Designing a nanobody against a VOC family protein

How does a binder grip a surface built largely from loops and rich in proline? This site, on a VOC family protein from Alphaproteobacteria, mixes proline rings and aliphatic side chains with a few charges. Prolines offer nonpolar surface but no backbone NH, so a partner must fit their shapes while satisfying the polar groups it buries nearby.

Target sequence: MTPALVPELSVTDWRATQSVLHTLGFTTKYERPDEGFAYLTREGADLMIDQIGTGRDFDSNLTPPLGRGLNLQIRVTDAQSLYAAAQSANLPIPLPLEDKWYRTPAGQEGNRQFIAALPDGYLLRFYQDLGTKP

Starting nanobody: QVQLQESGGGLVQAGGSLRLSCAASGSNSTYMMMGWYRQAPGKQRELVAAILLFGVTLYANSVKGRFTISRDNAANTVYLQMNSLKPEDTAVYYCNVDDLKEVFLWETYWGQGTQVTVSS

The predicted pose of the binder on its target:
């Protein structure tokens, strides 16, 4: 079943970005190579990428860094394991793995999270829900 | 703050070669994008080539196969090898650095520019 929200990212090199997303545990559900397009999925999180200048461009003047003002928060079941894979592949990790607890009306909620950057500069915040505590 | 030192421009005959360099100093960030833009008289500035995160390279279609971008990470220096130059490559070439200083904050820096003139 397709998620209610599926981001579509304009990218400068769709094969390079696809490879990085595969390293981050995404799989390609389908692709249209003539358009420089791929649809990717990971644990119920879906993402589209397409090549600037060949696919669904929204602005032909797009230059990196892309995705300014945006980061995508992506829930995962095992942030530690994904972080180790990202480090082993030497991916850019602007925010190293951390456990962050924050106050809510019901107590505190915790995330184990890190941020990786795609080649064009899009930021992906992967998090594992640590649950709640008083 | 990043300081940029550009060099390598000049006058060359069509078919010739030039090599531009741009050294960046003043940052300890490992997450820089470095590249070159150019602006011809009466035209908008355009991307020529860049090295993105994870070493991904990007070239304008007009320079593919003729220009090669490379980076010396130890010297924080980006190079543009320009071969088979054409009169339409005549422009001021600007070094560009985008530095990820803090989480989610890109800082953009531009060189002063170096003239490249290709005579027929």
């Amino acid at each position: 079943m397709t998620p209610a929200l599926v981001p579509e990212l304009s990218v400068t090199d769709w094969r390079a970005t696809q490879s990085v997303l595969h390293t981050l545990g995404f799989t390609t559900k389908y692709e249209r190579p003539d358009e420089g397009f791929a649809y990717l999925t990971r644990e119920g999180a879906d993402l589209m990428i397409d090549q600037i200048g060949t696919g669904r461009d929204f602005d032909s003047n797009l230059t990196p860094p892309l995705g300014r003002g945006l980061n995508l928060q992506i829930r995962v079941t095992d942030a530690q394991s994904l972080y180790a894979a990202a480090q082993s592949a030497n991916l850019p990790i602007p925010l190293p793995l951390e456990d962050k607890w924050y106050r809510t009306p019901a107590g505190q909620e915790g995330n184990r999270q890190f941020i990786a950057a795609l080649p064009d500069g899009y930021l992906l915040r992967f998090y594992q829900d640590l649950g709640t505590k008083p | 703050q990043v300081q940029l030192q550009e060099s390598g421009g000049g006058l060359v005959q069509a078919g010739g070669s030039l090599r531009l360099s741009c050294a960046a100093s003043g940052s300890n960030s490992t997450y820089m994008m470095m590249g070159w833009y150019r602006q011809a008289p009466g035209k908008q500035r355009e991307l020529v080539a860049a090295i993105l995160l994870f070493g991904v390279t990007l070239y304008a279609n007009s320079v593919k196969g003729r220009f090669t971008i490379s980076r010396d990470n130890a010297a924080n220096t980006v190079y543009l090898q320009m071969n088979s130059l054409k009169p339409e490559d005549t422009a001021v070439y600007y070094c560009n650095v985008d530095d990820l200083k803090e989480v989610f904050l890109w800082e953009t820096y531009w060189g002063q520019g170096t003239q490249v003139t290709v005579s027929s």

All structures and binding effects described here are predicted by computation, and none is measured. Residues are numbered sequentially along each chain, not by an antibody scheme. Every mutation is in the nanobody, and each mutant is made from and compared with the incumbent, the best design so far.

1. L53Q+V103I+T108Y. In CDR2, L53 lies against target P92 and P119 and forms a backbone hydrogen bond with P119. In CDR3, V103 meets target L95 and I115, while T108 grazes target R68. The mutant is expected to be a much weaker binder. It has no reliable placement on the target, so contacts cannot identify the cause. A polar amide may suit the prolines less well than leucine does.

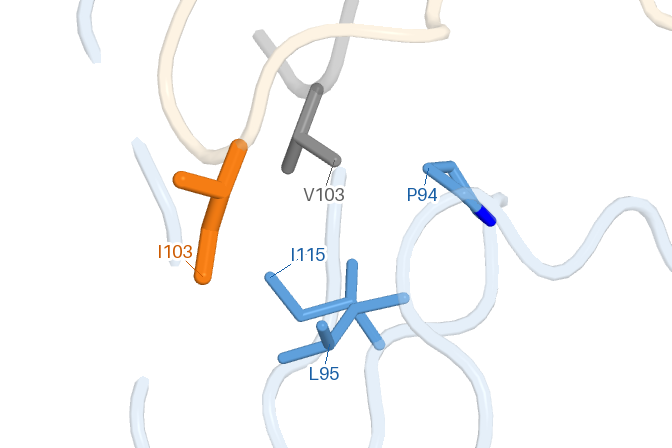
V103I beside target P94, L95 and I115, with the old side chain gray, the new one orange and target residues blue. Only one of the repeated predictions is pictured each time, with dashes for its possible hydrogen bonds; the text follows the consensus of the predictions, so the two can differ.

2. M33A+F54Y+F104G. M33 in CDR1 covers target P64, P65 and D120, F54 in CDR2 sits against target V20, L91 and P92, and F104 in CDR3 touches target N71 and L123. A weaker binder is expected. A33 makes no lasting contact, and G104 only brushes target G69 and L123. Y54 keeps the old ring's partners, adds target A117, L118 and P119, and hydrogen-bonds to the A117 backbone. In this background, the packing lost at 33 and 104 may outweigh those additions.

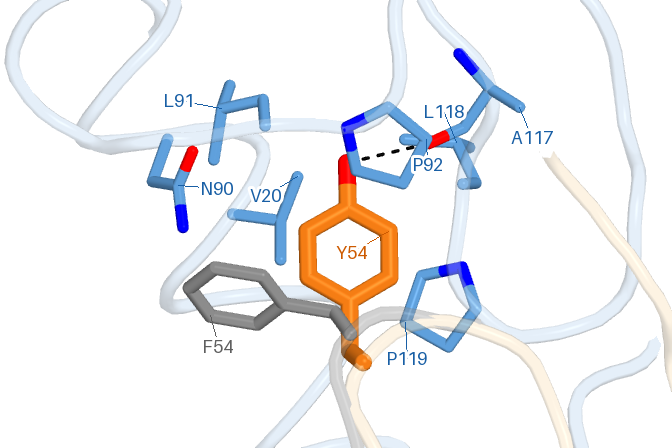
F54Y with target V20, L91, P92, A117, L118 and P119.

3. M33W+L53M+F104W. M33 rests on target P64, P65 and D120, L53 on target P92 and P119, and F104 on target N71 and L123. This combination is expected to bind far more weakly, and its position on the target is uncertain. The rigid indole rings may need more room than the site allows, though methionine at 53 could also contribute.

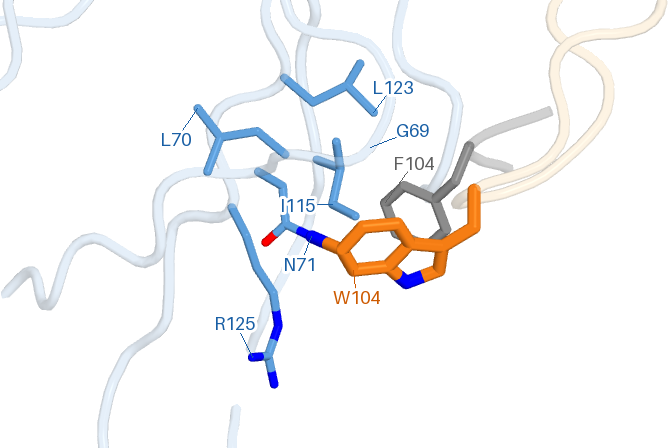
F104W near target N71, I115, L123 and R125.

4. Y31L+V56T+W106F. Y31 in CDR1 lies along target P92, I93 and P94 and hydrogen-bonds to the I93 backbone. V56 in CDR2 touches target A16 and P119, and W106 in CDR3 touches target P65. The expectation is a much weaker binder, with no dependable model of the complex. Leucine has no hydroxyl, threonine brings one to a nonpolar contact, and phenylalanine offers less ring surface, but their effects cannot be separated.

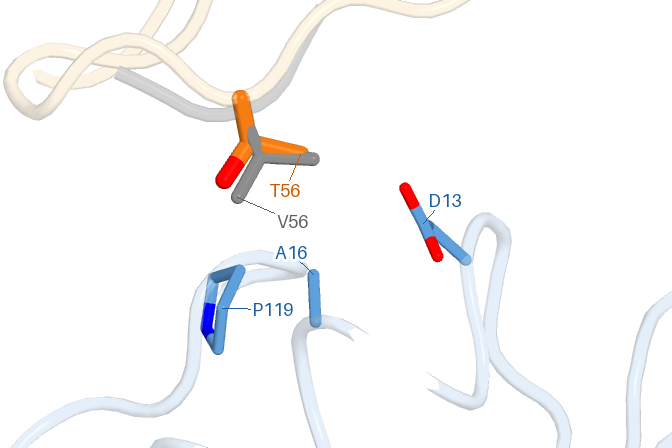
V56T laid onto the incumbent's pose, with target D13, A16 and P119.

5. M33D+L53N+L58F. M33 contacts target P64, P65 and D120, L53 contacts target P92 and P119, and L58 in CDR2 contacts target T12 and P64. Binding is expected to be much weaker. No convincing complex emerges, but chemistry suggests a suspect: aspartate at 33 would put a negative charge near target D120. Asparagine at 53 also trades nonpolar surface for an amide.

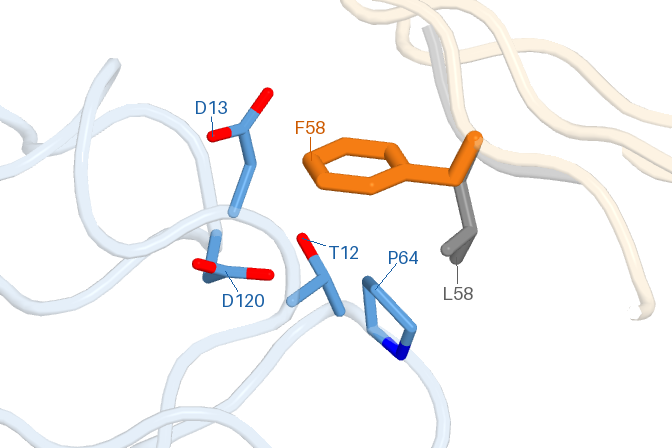
L58F laid onto the incumbent's pose, with target T12, D13, P64 and D120.

6. V56R+F104M+T108W. V56 sits against target A16 and P119, F104 against target N71 and L123, and T108 just reaches target R68. The result is expected to be a far weaker binder whose orientation remains unresolved. A long, charged arginine may fit poorly in valine's small nonpolar niche, and tryptophan adds considerable bulk at 108.

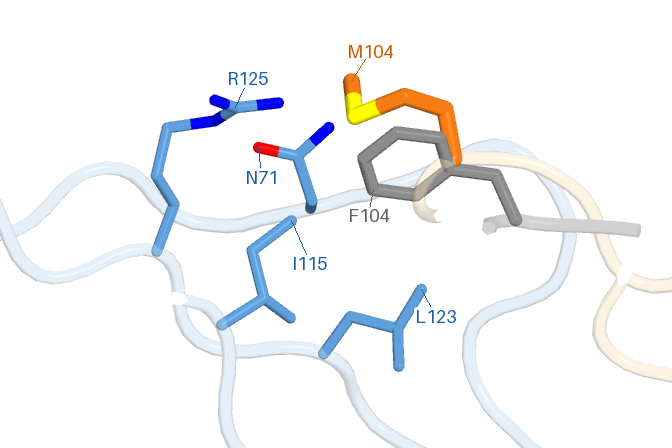
F104M near target N71, I115, L123 and R125.

7. Y31I+F54I+V103I. Y31 lines target P92, I93 and P94, F54 meets target V20, L91 and P92, and V103 meets target L95 and I115. Here a much weaker binder is expected, without a trustworthy binding geometry. All the replacements are hydrophobic, so nonpolar character alone seems insufficient. Branched isoleucine may be a poor substitute for a flat ring against proline.

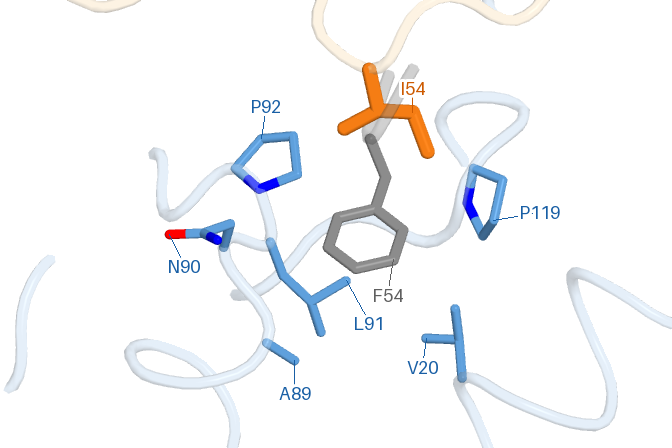
F54I with target V20, L91, P92 and P119.

8. F104I+W106I. Both aromatic residues belong to CDR3, with F104 on target N71 and L123 and W106 on target P65. The mutant is expected to bind much more weakly and cannot be placed with confidence. Losing the tryptophan's broad face against proline is a plausible cause. Isoleucines, which branch next to the backbone, might also reshape the loop.

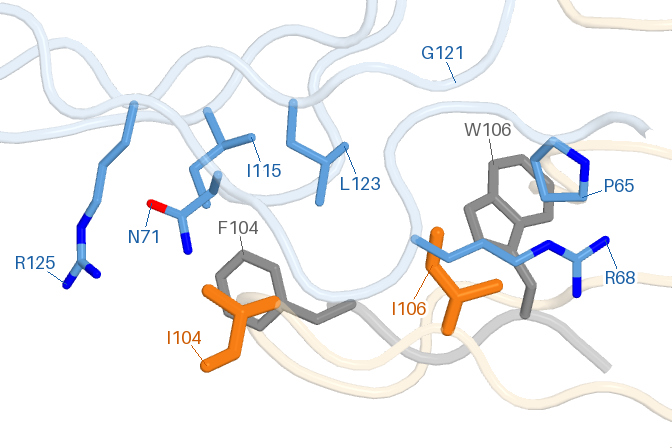
F104I+W106I with target P65, R68, N71 and L123.

9. L53Y+F54V+W106R. L53 and F54 together cover target V20, L91, P92 and P119, while W106 lies on target P65. This too is expected to be a much weaker binder, and no credible pose supports an explanation. The mutations shift bulk from 54 to 53 and put a positive charge near target R68, either of which could be costly.

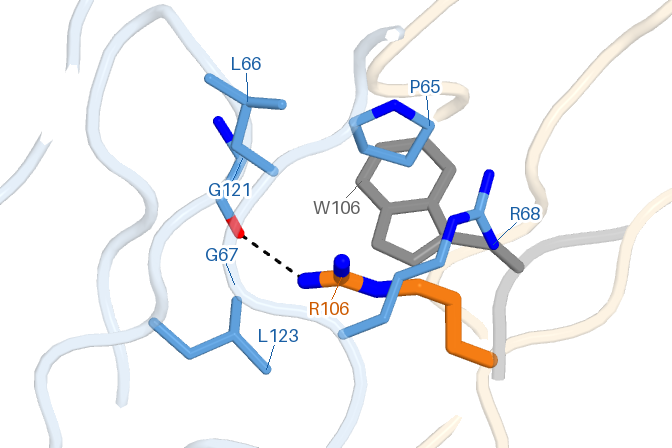
W106R near target P65, R68 and L123.

10. T57K+L58V. In CDR2, T57 has no persistent contact with the target, and L58 touches target T12 and P64. The mutant is expected to be a stronger binder. K57 also stays clear of the target, and the shorter V58 keeps T12 but gives up P64. These contacts do not explain the gain, which might arise indirectly through the loop's conformation. Both mutations enter the incumbent.

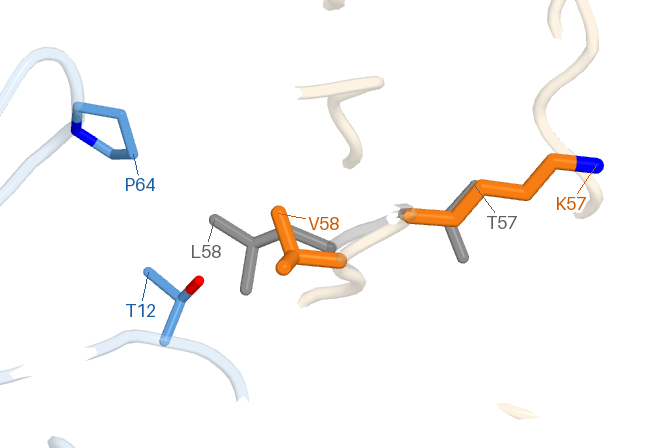
T57K+L58V with target T12 and P64.

11. T30I+F54Y+D98E. T30 in CDR1 makes no regular contact, and F54 now touches target V20, N90, L91 and P92. D98 in CDR3 rests on target P65 and forms a salt bridge with target R68. A stronger binder is expected, and all three mutations are carried forward. I30 remains off the target, while the longer E98 preserves both of aspartate's interactions. Y54 exchanges N90 for target L118 and P119 and hydrogen-bonds to the target A117 backbone, as in mutant 2. Elsewhere, L53 leaves target P92, V56 leaves target A16, and W106 leaves target R68, which it touched in the previous incumbent. Adding a hydrogen bond while retaining the ring is an attractive explanation, although F54Y is never tested alone.

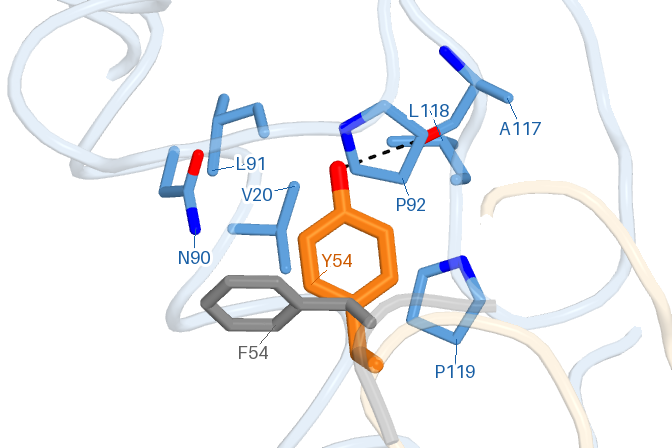
F54Y with target V20, N90, L91, P92, A117, L118 and P119.

12. M33A+F104G. M33 still covers target P64, P65 and D120, and F104 still meets target N71 and L123. The mutant is expected to bind about as well as the incumbent, which stays in place. A33 only skims P64 and P65, and G104 has no sustained contact. Y31 loses target P92 and its hydrogen bond to target I93, and V103 loses target L95. However, I30 reaches target P94, and M32 reaches target P65 and G121. This rearrangement of CDR1 may compensate, which would make the cost of these truncations depend on the surrounding sequence.

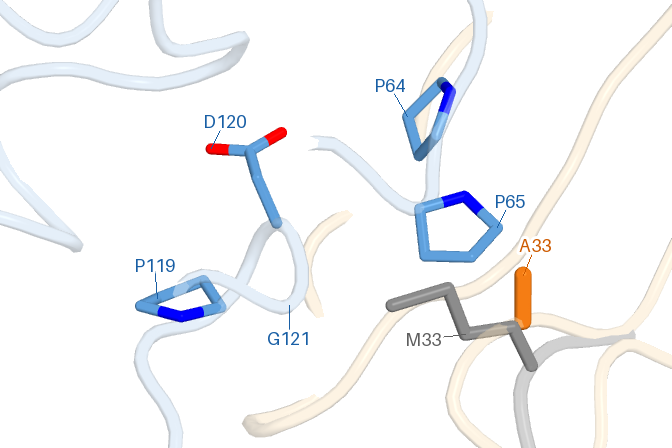
M33A with target P64, P65, D120 and G121.

13. L52F+Y59W+L100I. L52 in CDR2 nestles among target T12, P64, P119 and D120. Y59, also in CDR2, has no stable contact, and L100 in CDR3 touches target P94. Much weaker binding is expected, with no well-defined complex. Since L52 is closely surrounded, a phenyl ring may crowd its neighbors, but the other mutations cannot be cleared.

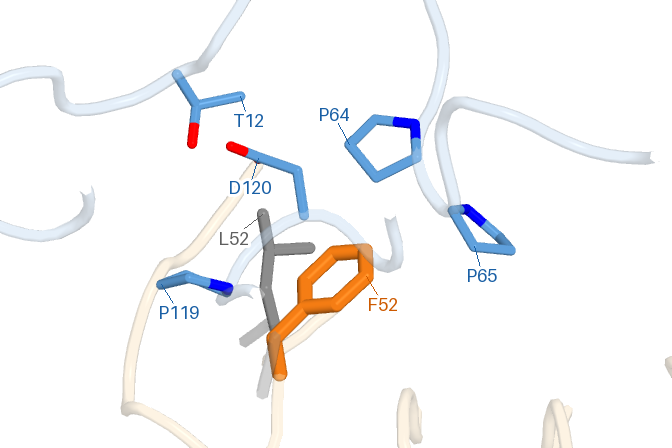
L52F among target T12, P64, P119 and D120.

14. L53G+Y54F+Y59R. L53 touches target P119 and bonds to its backbone. Y54 contacts target V20, L91, P92, L118 and P119 and bonds to the target A117 backbone, while Y59 is off the interface. The mutant is expected to be a far weaker binder. G53 retains the backbone bond without the packing, F54 retains the packing without the A117 bond, and R59 makes no steady contact. I30 gains target P94, and Y31 gains target A117 and switches its hydrogen bond from target I93 to P119. The losses at 53 and 54, perhaps with glycine's added flexibility, probably loosen the hold of CDR2.

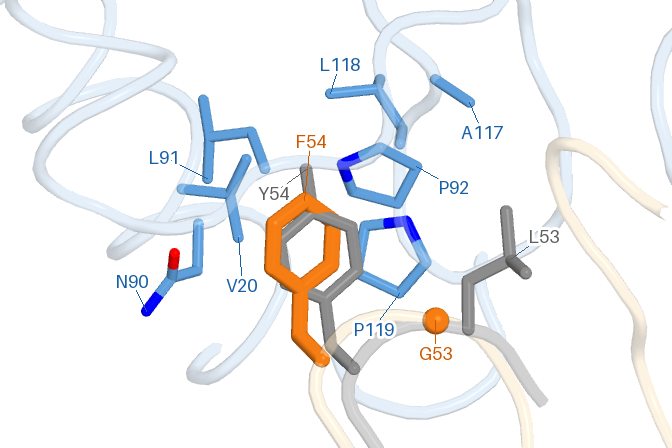
L53G+Y54F with target V20, L91, P92, A117, L118 and P119.

15. L52H+L100M+F104P. L52 fills the space among target T12, P64, P119 and D120, L100 meets target P94, and F104 meets target N71 and L123. The expected result is a much weaker binder with no reliable docking position. As in mutant 13, a ring replaces L52 and may fit badly, but both mutants also alter L100. Proline could additionally distort CDR3.

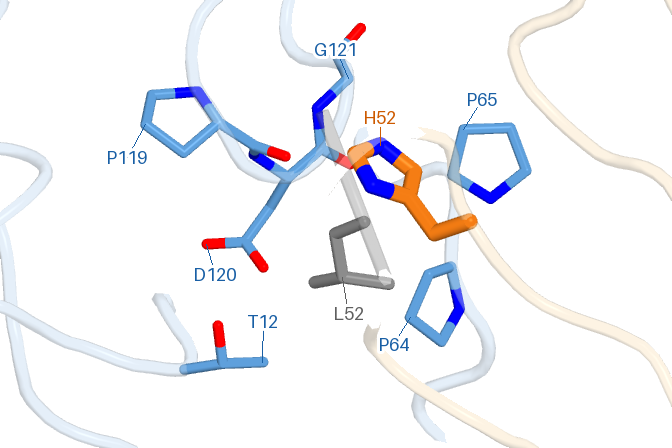
L52H among target T12, P64, P119 and D120.

16. S29G+V58Y+L105I. V58 touches target T12, whereas S29 in CDR1 and L105 in CDR3 have no consistent contacts. This mutant is expected to be a stronger binder and becomes the incumbent. G29 and I105 stay off the target, while Y58 leaves T12 for target T63 and P64. I30 gains target P94, M32 gains target G121, and framework L47 gains target P64. M33 loses target D120, and Y31 loses target P92 and its bond to target I93. A tyrosine ring against proline may help, but so may the shift in CDR1. Aromatic character is no guarantee, since mutant 5 carries phenylalanine here.

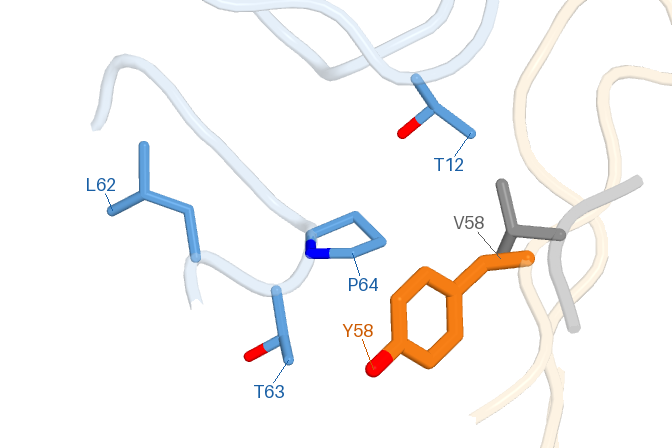
V58Y with target T12, T63 and P64.

Mutant 16 is the best design overall, differing from the start by S29G+T30I+F54Y+T57K+L58Y+D98E+L105I. It is expected to be a much stronger binder than the starting nanobody, and its interface is predicted with confidence.

Final nanobody: QVQLQESGGGLVQAGGSLRLSCAASGSNGIYMMMGWYRQAPGKQRELVAAILLYGVKYYANSVKGRFTISRDNAANTVYLQMNSLKPEDTAVYYCNVEDLKEVFIWETYWGQGTQVTVSS

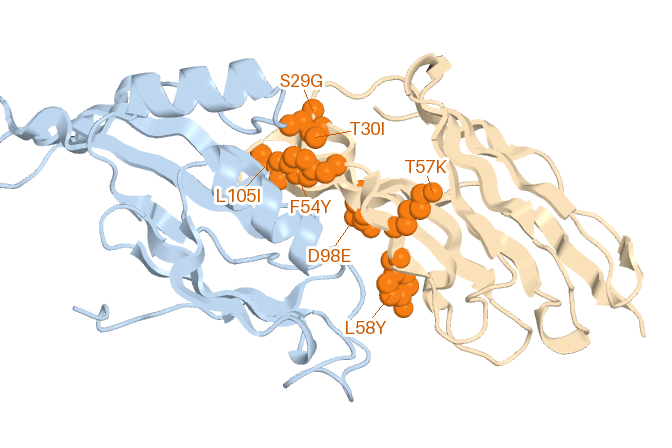
The whole final complex, with the target pale blue, the nanobody pale orange and side chains that differ from the start as orange spheres.

Because the mutations come in groups, preferences at single positions remain inferences. The predictions favor an interface centered on CDR2. Leucine at 52 fits among target T12, P64, P119 and D120, and leucine at 53 covers target P92 and P119. Tyrosine at 54 combines nonpolar packing with a hydrogen bond to the target A117 backbone. A small nonpolar valine suits 56, and tyrosine at 58 joins L47 on target T63 and P64.

In CDR3, the predictions favor an acid at 98 facing target R68 and tryptophan at 106 against target P65 and R68. Aliphatic L100 and V103 cover target P94, L95 and I115, helped at P94 by I30 from CDR1. M33 and F104 contribute packing but appear dispensable in at least one background. The changes to avoid are those recurring in mutants predicted to bind weakly: rings at 52, replacements for L53 or W106, aliphatic residues at 31 or 54, polar residues at 56 and bulky aromatics at 108.